An exposed phenylalanine stands out from a helix of the target, a response regulator receiver domain-containing protein from Salinimicrobium. Aliphatic side chains lie beside it, with lysines and glutamates around the edge of the site. The binder is a helical minibinder of 94 residues. Every structure and effect described here comes from computation, not measurement.

Target sequence: MNTDVVIIDDDAVVLFLHKILVEKSPLSSALFCFDNGNDAYSYLCNRTTNEPLLVLLDINMPGMSGWDLLDKISQEQCDNNVWVVMVTSSINSSDKERAAKYSRVIEYLEKPLSKEACETLHSRVQHLLHS

Starting binder sequence: SPTFRERVRQRMMAFLHLLDGVLKLAYELNKDMGDSEEMKNYLRQLVGHIAGAVKRLFKSMTPEEKKELIERMKVIFAKYGYDEYFEILMKLLQ

This is the structural model for those sequences.
Amino acid sequence: MNTDVVIIDDDAVVLFLHKILVEKSPLSSALFCFDNGNDAYSYLCNRTTNEPLLVLLDINMPGMSGWDLLDKISQEQCDNNVWVVMVTSSINSSDKERAAKYSRVIEYLEKPLSKEACETLHSRVQHLLHS
Amino acid sequence: SPTFRERVRQRMMAFLHLLDGVLKLAYELNKDMGDSEEMKNYLRQLVGHIAGAVKRLFKSMTPEEKKELIERMKVIFAKYGYDEYFEILMKLLQ
């Protein structure tokens, strides 16, 4: 059960802590971290593996926002096994409703993620892989 | 619409909320990993990132606001038994 994880967040505190959290969890076999949307998009465009991919995507980033990146992911043909978790500093109903319109978005969470959130995401990804 | 001082206070309070969540998660990970040198190194690196975030907040703060932020951070660090790391943070901010 090999899922690649990409963490995208311009907040250095969050990026570092989420890296440790994911590394210590069963969620990923390979982990990649980006502090901006453009580098993350370049990785996604040049990805050569067919491993399932879970993207932990910060909404509010300067330059290419999480929404901009999500649109790009959603517009391109991609592996069917690419799923997105939108991550935010503050939950709000407008963003939650917007995120729900993207079929690739499986969750909308407040940062920092918890150990429990990682366990839940692991279970959901396993379910999606078997459906 | 909120004044500049009100926006600074909003950013401070949002940061403190995030800091509490960050240190809570670090505490839970530390319990699972024990007090290994690996975990101590992670905590030092985390404090370095926190110092950077605080320096950015300081750019818009009055001395009184900085004092309040420092006092509130001290309480949060102490809540998780991280007084040592708060002292490291303060040295980085000097």

Each variant makes one substitution in the running best, which at first is the starting binder.

If Leu25Phe were the only difference from the running best, would binding remain the same?

Result: No, it is predicted to decrease. Leu25, on the binder's first helix, rests against the target's Leu17 and Leu21. Phenylalanine keeps those partners, but binder Ile50 loses touch with target Val13, suggesting that the bulkier ring shifts the fit. Leucine stays.

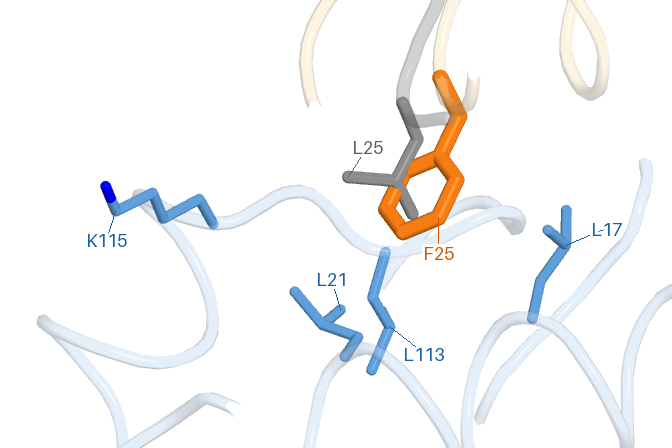
Leu25Phe near target Leu17, Leu21, Leu113 and Lys115, with the old side chain gray, the new one orange and target residues blue. In every panel, a dashed line is a polar contact in that particular model; the text goes by what most predictions agree on, which may be fewer bonds.

Is Glu28Asp worth making?

Result: Probably, yes. A gain in binding is predicted. Glu28, on the first helix, sits near the target's like-charged Glu116, whereas the shorter aspartate lies against target Lys115. It may strike a better balance between attraction and repulsion. This variant becomes the running best.

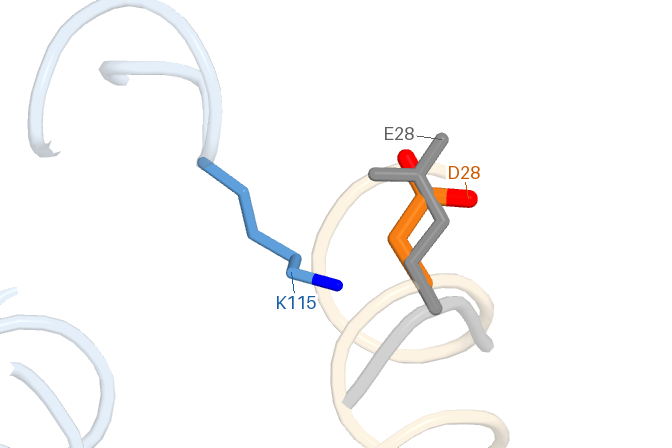
Glu28Asp beside target Lys115.

Does Gln45Glu impair binding to the target?

Result: No; predicted binding is left intact. Both side chains lean on target Phe16 from the binder's second helix. They are similar in shape, and the added charge appears to matter little. Glutamine is retained.

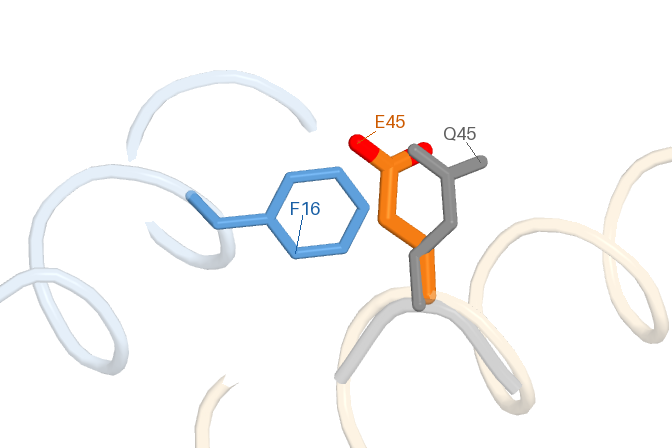
Gln45Glu beside target Phe16.

Is His49Lys something you would regret ordering?

Result: Probably; predicted binding gets much worse. His49, on the second helix, covers the target's Ala12, Val13 and Phe16. Lysine reaches the same residues, so the contacts alone do not explain the drop. A flexible, charged chain plausibly suits this nonpolar patch less well than a flat ring. Histidine stays.

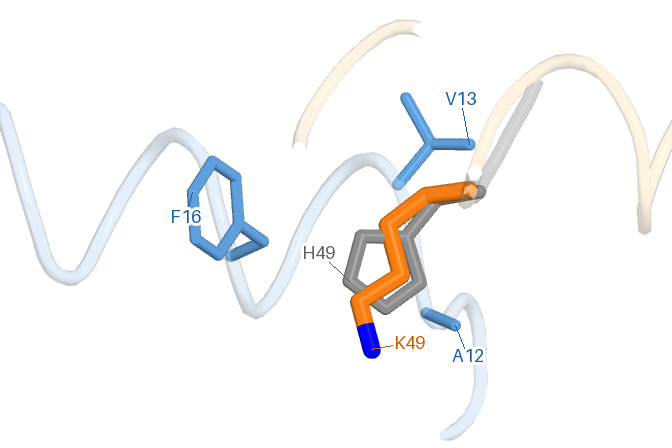
His49Lys with target Ala12, Val13 and Phe16.

True or false: Ala78Lys strengthens binding to the target.

Result: False; computed binding is essentially unchanged. Position 78 lies on the binder's third helix, where neither residue makes lasting contact with the target. The substitution is not kept.

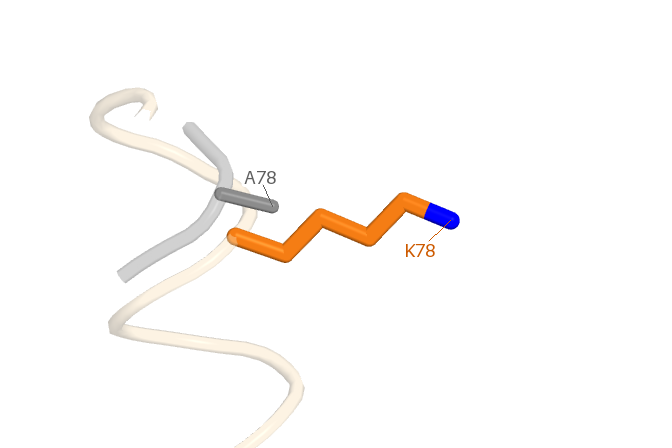
Ala78Lys, with no target residue near enough to be drawn.

If His49Tyr were made, would you call the binder stronger or weaker?

Result: Neither; it is predicted to be comparable. Tyrosine covers target Ala12, Val13 and Phe16 as histidine does. Set beside the lysine result, this suggests that the patch suits a single aromatic ring. The running best keeps histidine.

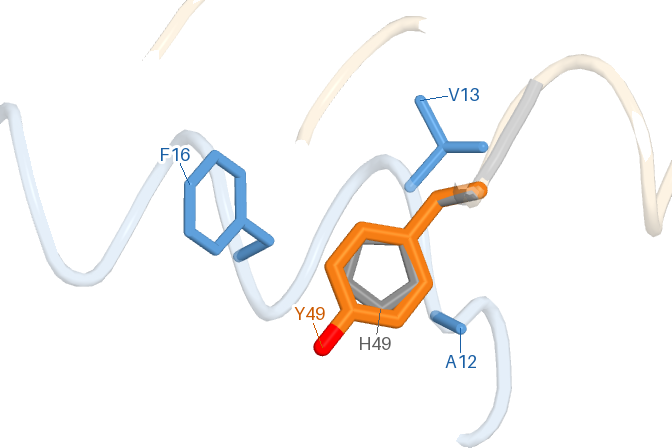
His49Tyr with target Ala12, Val13 and Phe16.

With His17Met as the only change, would binding remain the same?

Result: No, it is predicted to fall sharply. The binder's His17, on the first helix, forms a hydrogen bond with Glu110 on a target strand. Methionine has no side-chain donor and finds no steady contact in exchange, which probably accounts for the loss. Histidine stays.

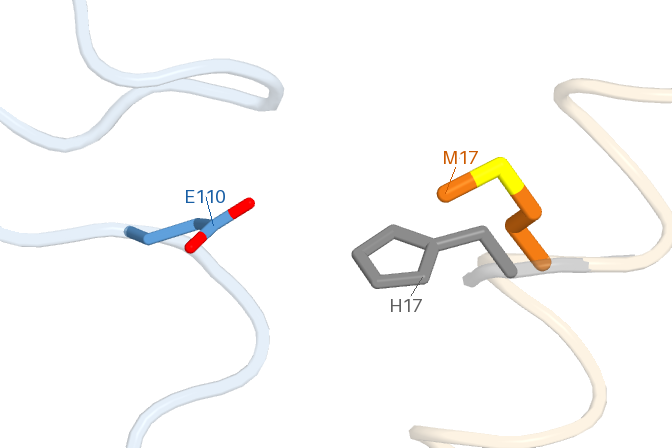
His17Met near target Glu110.

Would Asp32Glu be worthwhile?

Result: Probably not; binding is predicted to fall. Asp32, on the first helix, forms a salt bridge with target Lys115. Glutamate preserves the bridge and also lies against the lysine, so no lost contact explains the outcome. Its extra length may be awkward here, and it is not adopted.

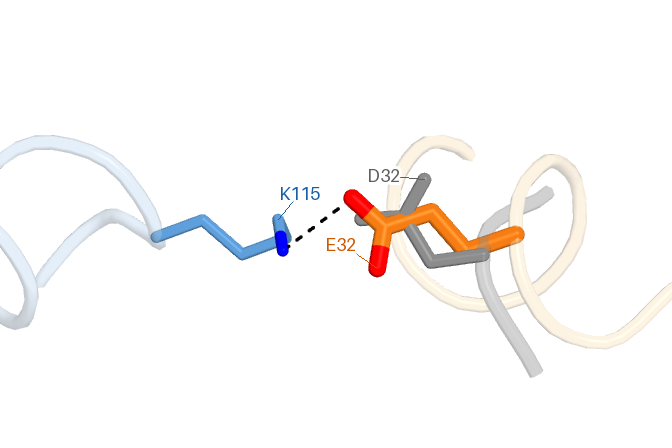
Asp32Glu beside target Lys115.

Does Leu46Met impair binding?

Result: Yes, predicted binding is badly impaired. Leu46, on the second helix, presses against target Phe16. Methionine meets target Leu17 instead, and binder Ile50 comes away from target Val13. Leucine's branched shape seems to matter, beyond its being nonpolar, and it is retained.

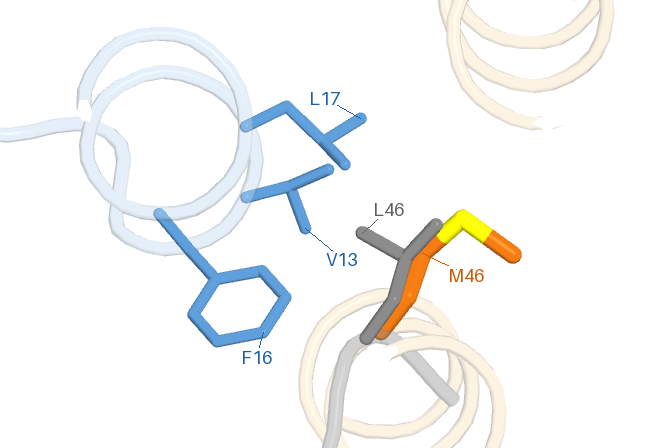
Leu46Met with target Val13, Phe16 and Leu17.

Would you regret ordering Asp28Pro?

Result: Probably; modelled binding gets far worse. Proline gives up the aspartate's contact with target Lys115 and makes no stable replacement. It also lacks the backbone NH needed for helical hydrogen bonding, so it may distort the first helix. Aspartate stays.

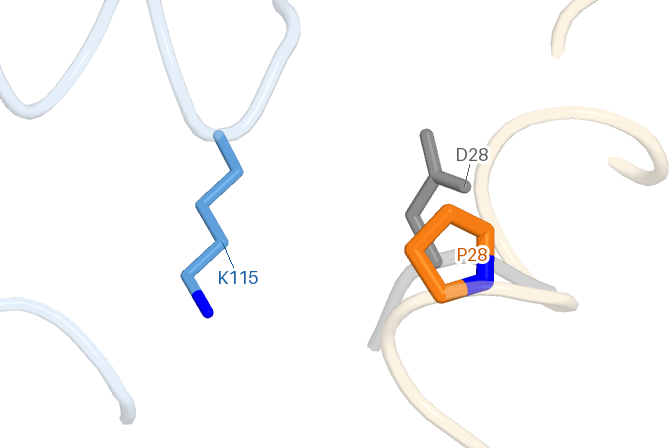
Asp28Pro near target Lys115.

True or false: Asp28Gln strengthens binding.

Result: False; predicted binding gets weaker. Where aspartate rests on target Lys115, glutamine only grazes Lys115 and Glu116. Removing the negative charge near Glu116 is evidently not enough, and the position seems to prefer a short acid. The running best is unchanged.

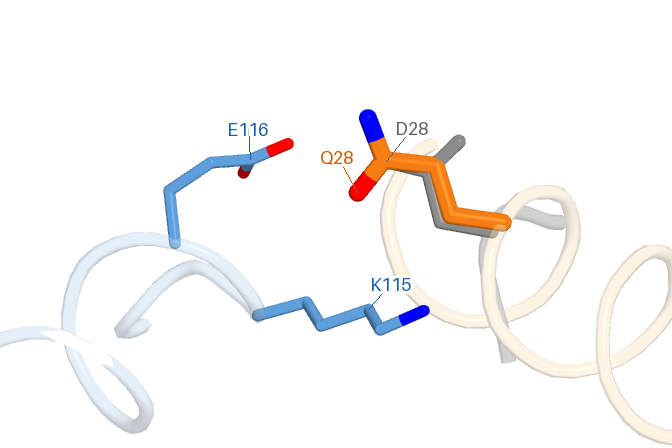
Asp28Gln with target Lys115 and Glu116.

Would Asp32Asn make the binder stronger or weaker?

Result: Much weaker, by prediction. Asparagine resembles aspartate in size but is neutral, and the salt bridge to target Lys115 dwindles to a glancing contact. Binder Tyr42 also leaves target Phe16, so the cost may reflect a wider shift and cannot be assigned to charge alone. Aspartate stays.

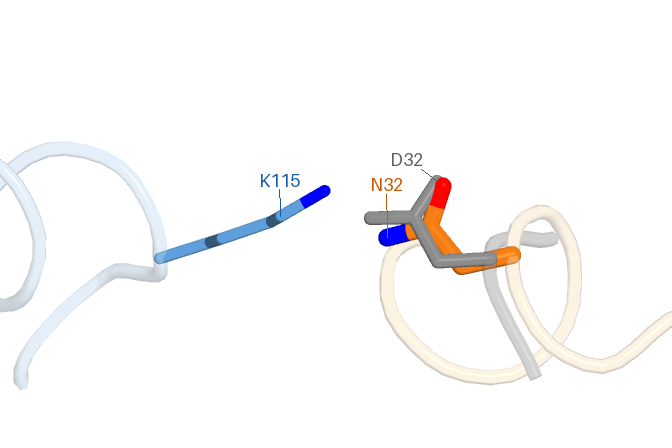
Asp32Asn near target Lys115.

If Leu25Ile were the only difference from the running best, would binding remain the same?

Result: No, it is predicted to increase. In the running best, Leu25 touches target Leu17, Leu21 and Ser114. Isoleucine keeps these and adds Pro112, perhaps because branching nearer the backbone fits the neighboring target loop better. The gain comes despite the loss of binder His17's hydrogen bond to Glu110 and binder Tyr42's contact with Phe16. This variant becomes the running best.

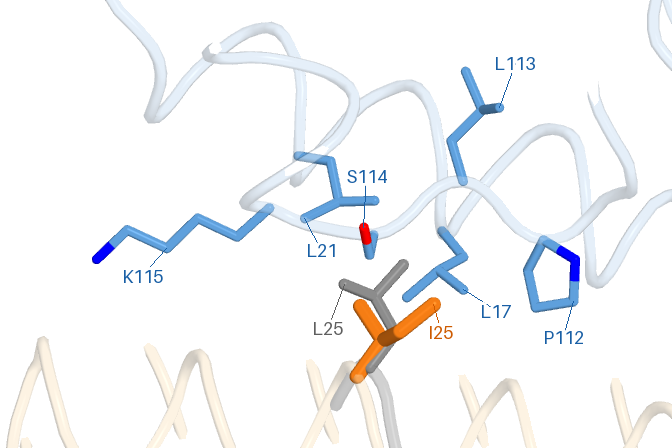
Leu25Ile with target Leu17, Leu21, Pro112, Leu113, Ser114 and Lys115.

Is Leu46Arg worth making?

Result: Probably not; binding is predicted to fall steeply. The variant yields no reliable placement on the target, so its contacts cannot be read. A long, charged side chain is presumably a poor substitute for leucine against target Phe16. Leucine stays.

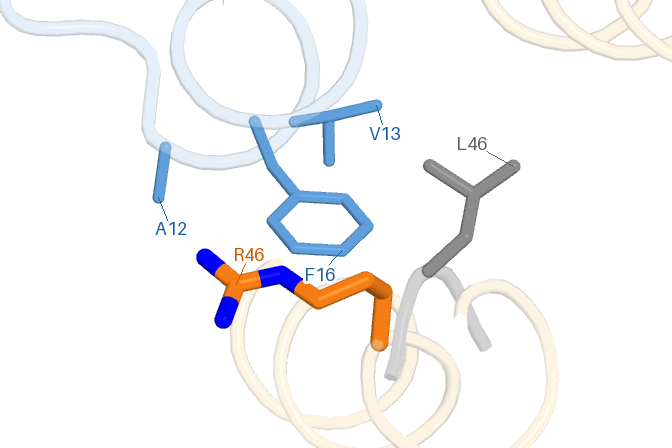
Leu46Arg, laid onto the earlier design's pose, with target Ala12, Val13 and Phe16.

Does Leu29Met impair binding?

Result: No; predicted binding holds steady. Leu29, on the first helix, touches target Leu21, and methionine reaches Ile20 as well. Either nonpolar side chain seems adequate, and the added contact brings no clear benefit. Leucine is retained.

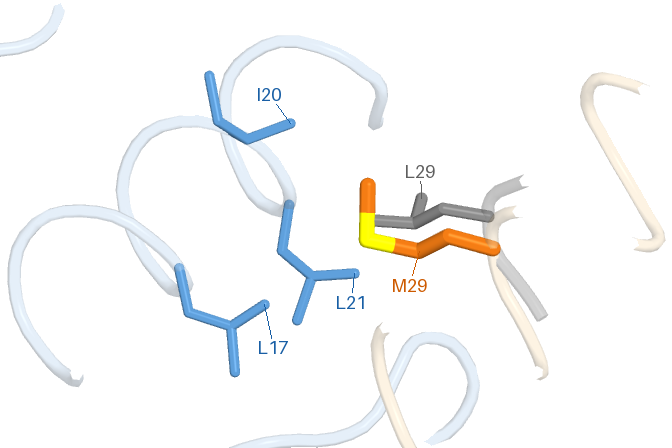
Leu29Met with target Leu17, Ile20 and Leu21.

Is Ile25Ser something you would regret ordering?

Result: No, it improves predicted binding. Serine stays against target Leu17, gives up Leu21, Pro112 and Ser114, and forms a hydrogen bond to the backbone of target Leu113. Binder His17 regains its hydrogen bond to Glu110, while binder Leu29 moves from target Leu21 to Lys24. A small hydroxyl side chain may let the helix settle against the loop while satisfying a polar backbone group. This variant becomes the running best.

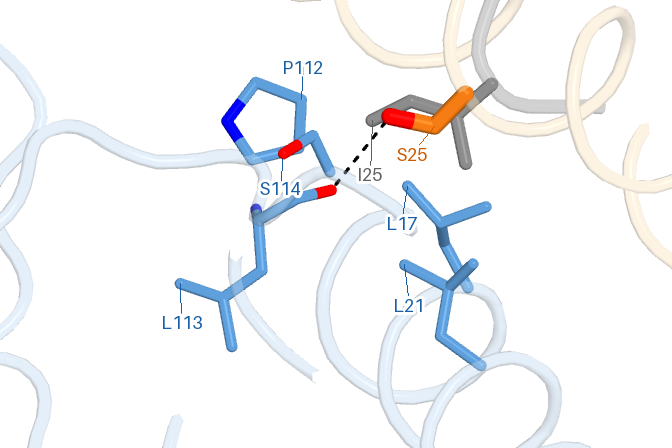
Ile25Ser with target Leu17, Leu21, Pro112, Leu113 and Ser114.

True or false: His49Trp strengthens binding.

Result: False; predicted binding gets far weaker. Histidine lies over target Ala12, Val13 and Phe16, but with tryptophan the complex cannot be modelled with confidence. Since tyrosine is tolerated, the fused rings are probably too large for the space. Histidine stays.

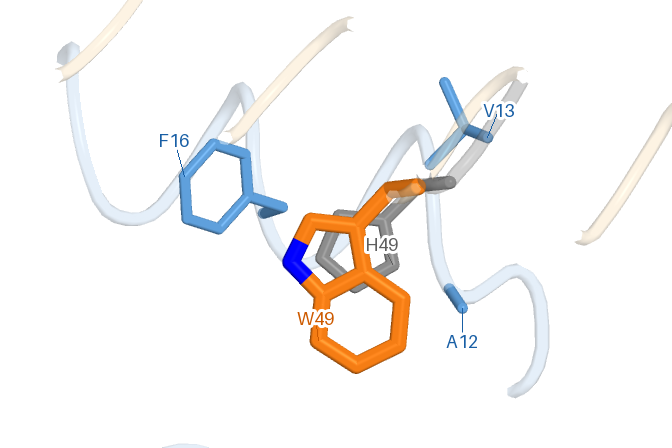
His49Trp with target Ala12, Val13 and Phe16.

If Asp32Ser were made, would you call the binder stronger or weaker?

Result: Neither; predicted binding is comparable to before. Serine loses the salt bridge but still rests against target Lys115, and binder Leu29 regains target Leu21. The bridge therefore appears dispensable in this design. The contacts do not fully explain why serine is tolerated and asparagine is not, and the two are tested in different backgrounds. Aspartate is retained.

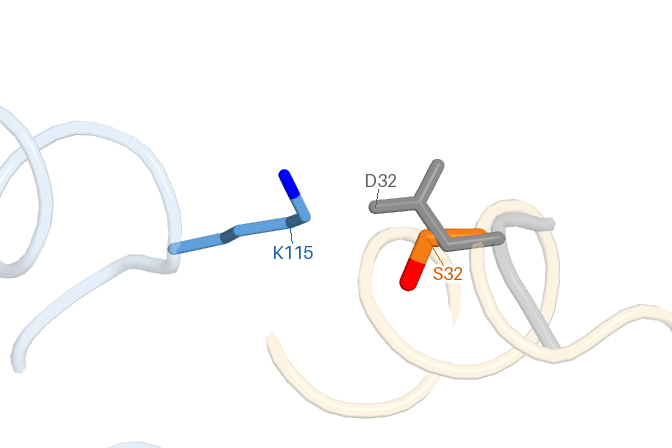
Asp32Ser beside target Lys115.

The best design overall carries Leu25Ser/Glu28Asp, with the serine reached by way of isoleucine. Its modelled interface is confident, and it is predicted to bind far better than the starting binder.

Final binder sequence: SPTFRERVRQRMMAFLHLLDGVLKSAYDLNKDMGDSEEMKNYLRQLVGHIAGAVKRLFKSMTPEEKKELIERMKVIFAKYGYDEYFEILMKLLQ

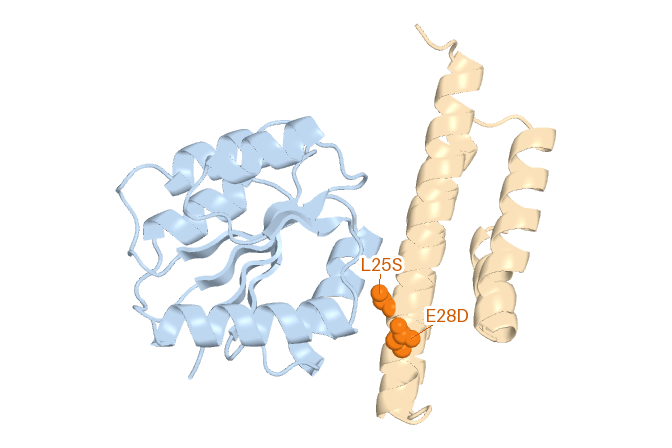
The whole final complex, with the target pale blue, the binder pale orange and the side chains that differ from the start as orange spheres.

The predictions favor a binder that covers the target's nonpolar helix face with closely fitted side chains. Around target Phe16, that means leucine at binder position 46 and a single ring, histidine or tyrosine, at 49. Position 45 accepts glutamine or glutamate, and 29 accepts leucine or methionine. Binder Leu18, Val22, Met33, Tyr42 and Ile50 extend the packing, and Glu38 pairs with target Lys24, though none of these is tested by substitution.

Along the target's strand and loop, the predictions favor compact polar residues on the binder: histidine at 17 for Glu110, serine at 25 for the Leu113 backbone, and aspartate or serine at 32 for Lys115. Aspartate is preferred at 28, even though it lies near target Glu116 in the final model.

They disfavor extra bulk (phenylalanine at 25, tryptophan at 49), positive charge on the nonpolar patch (arginine at 46, lysine at 49), proline at 28 and methionine at 17. Even conservative changes are predicted to cost binding when they put methionine at 46, glutamine at 28, or glutamate or asparagine at 32.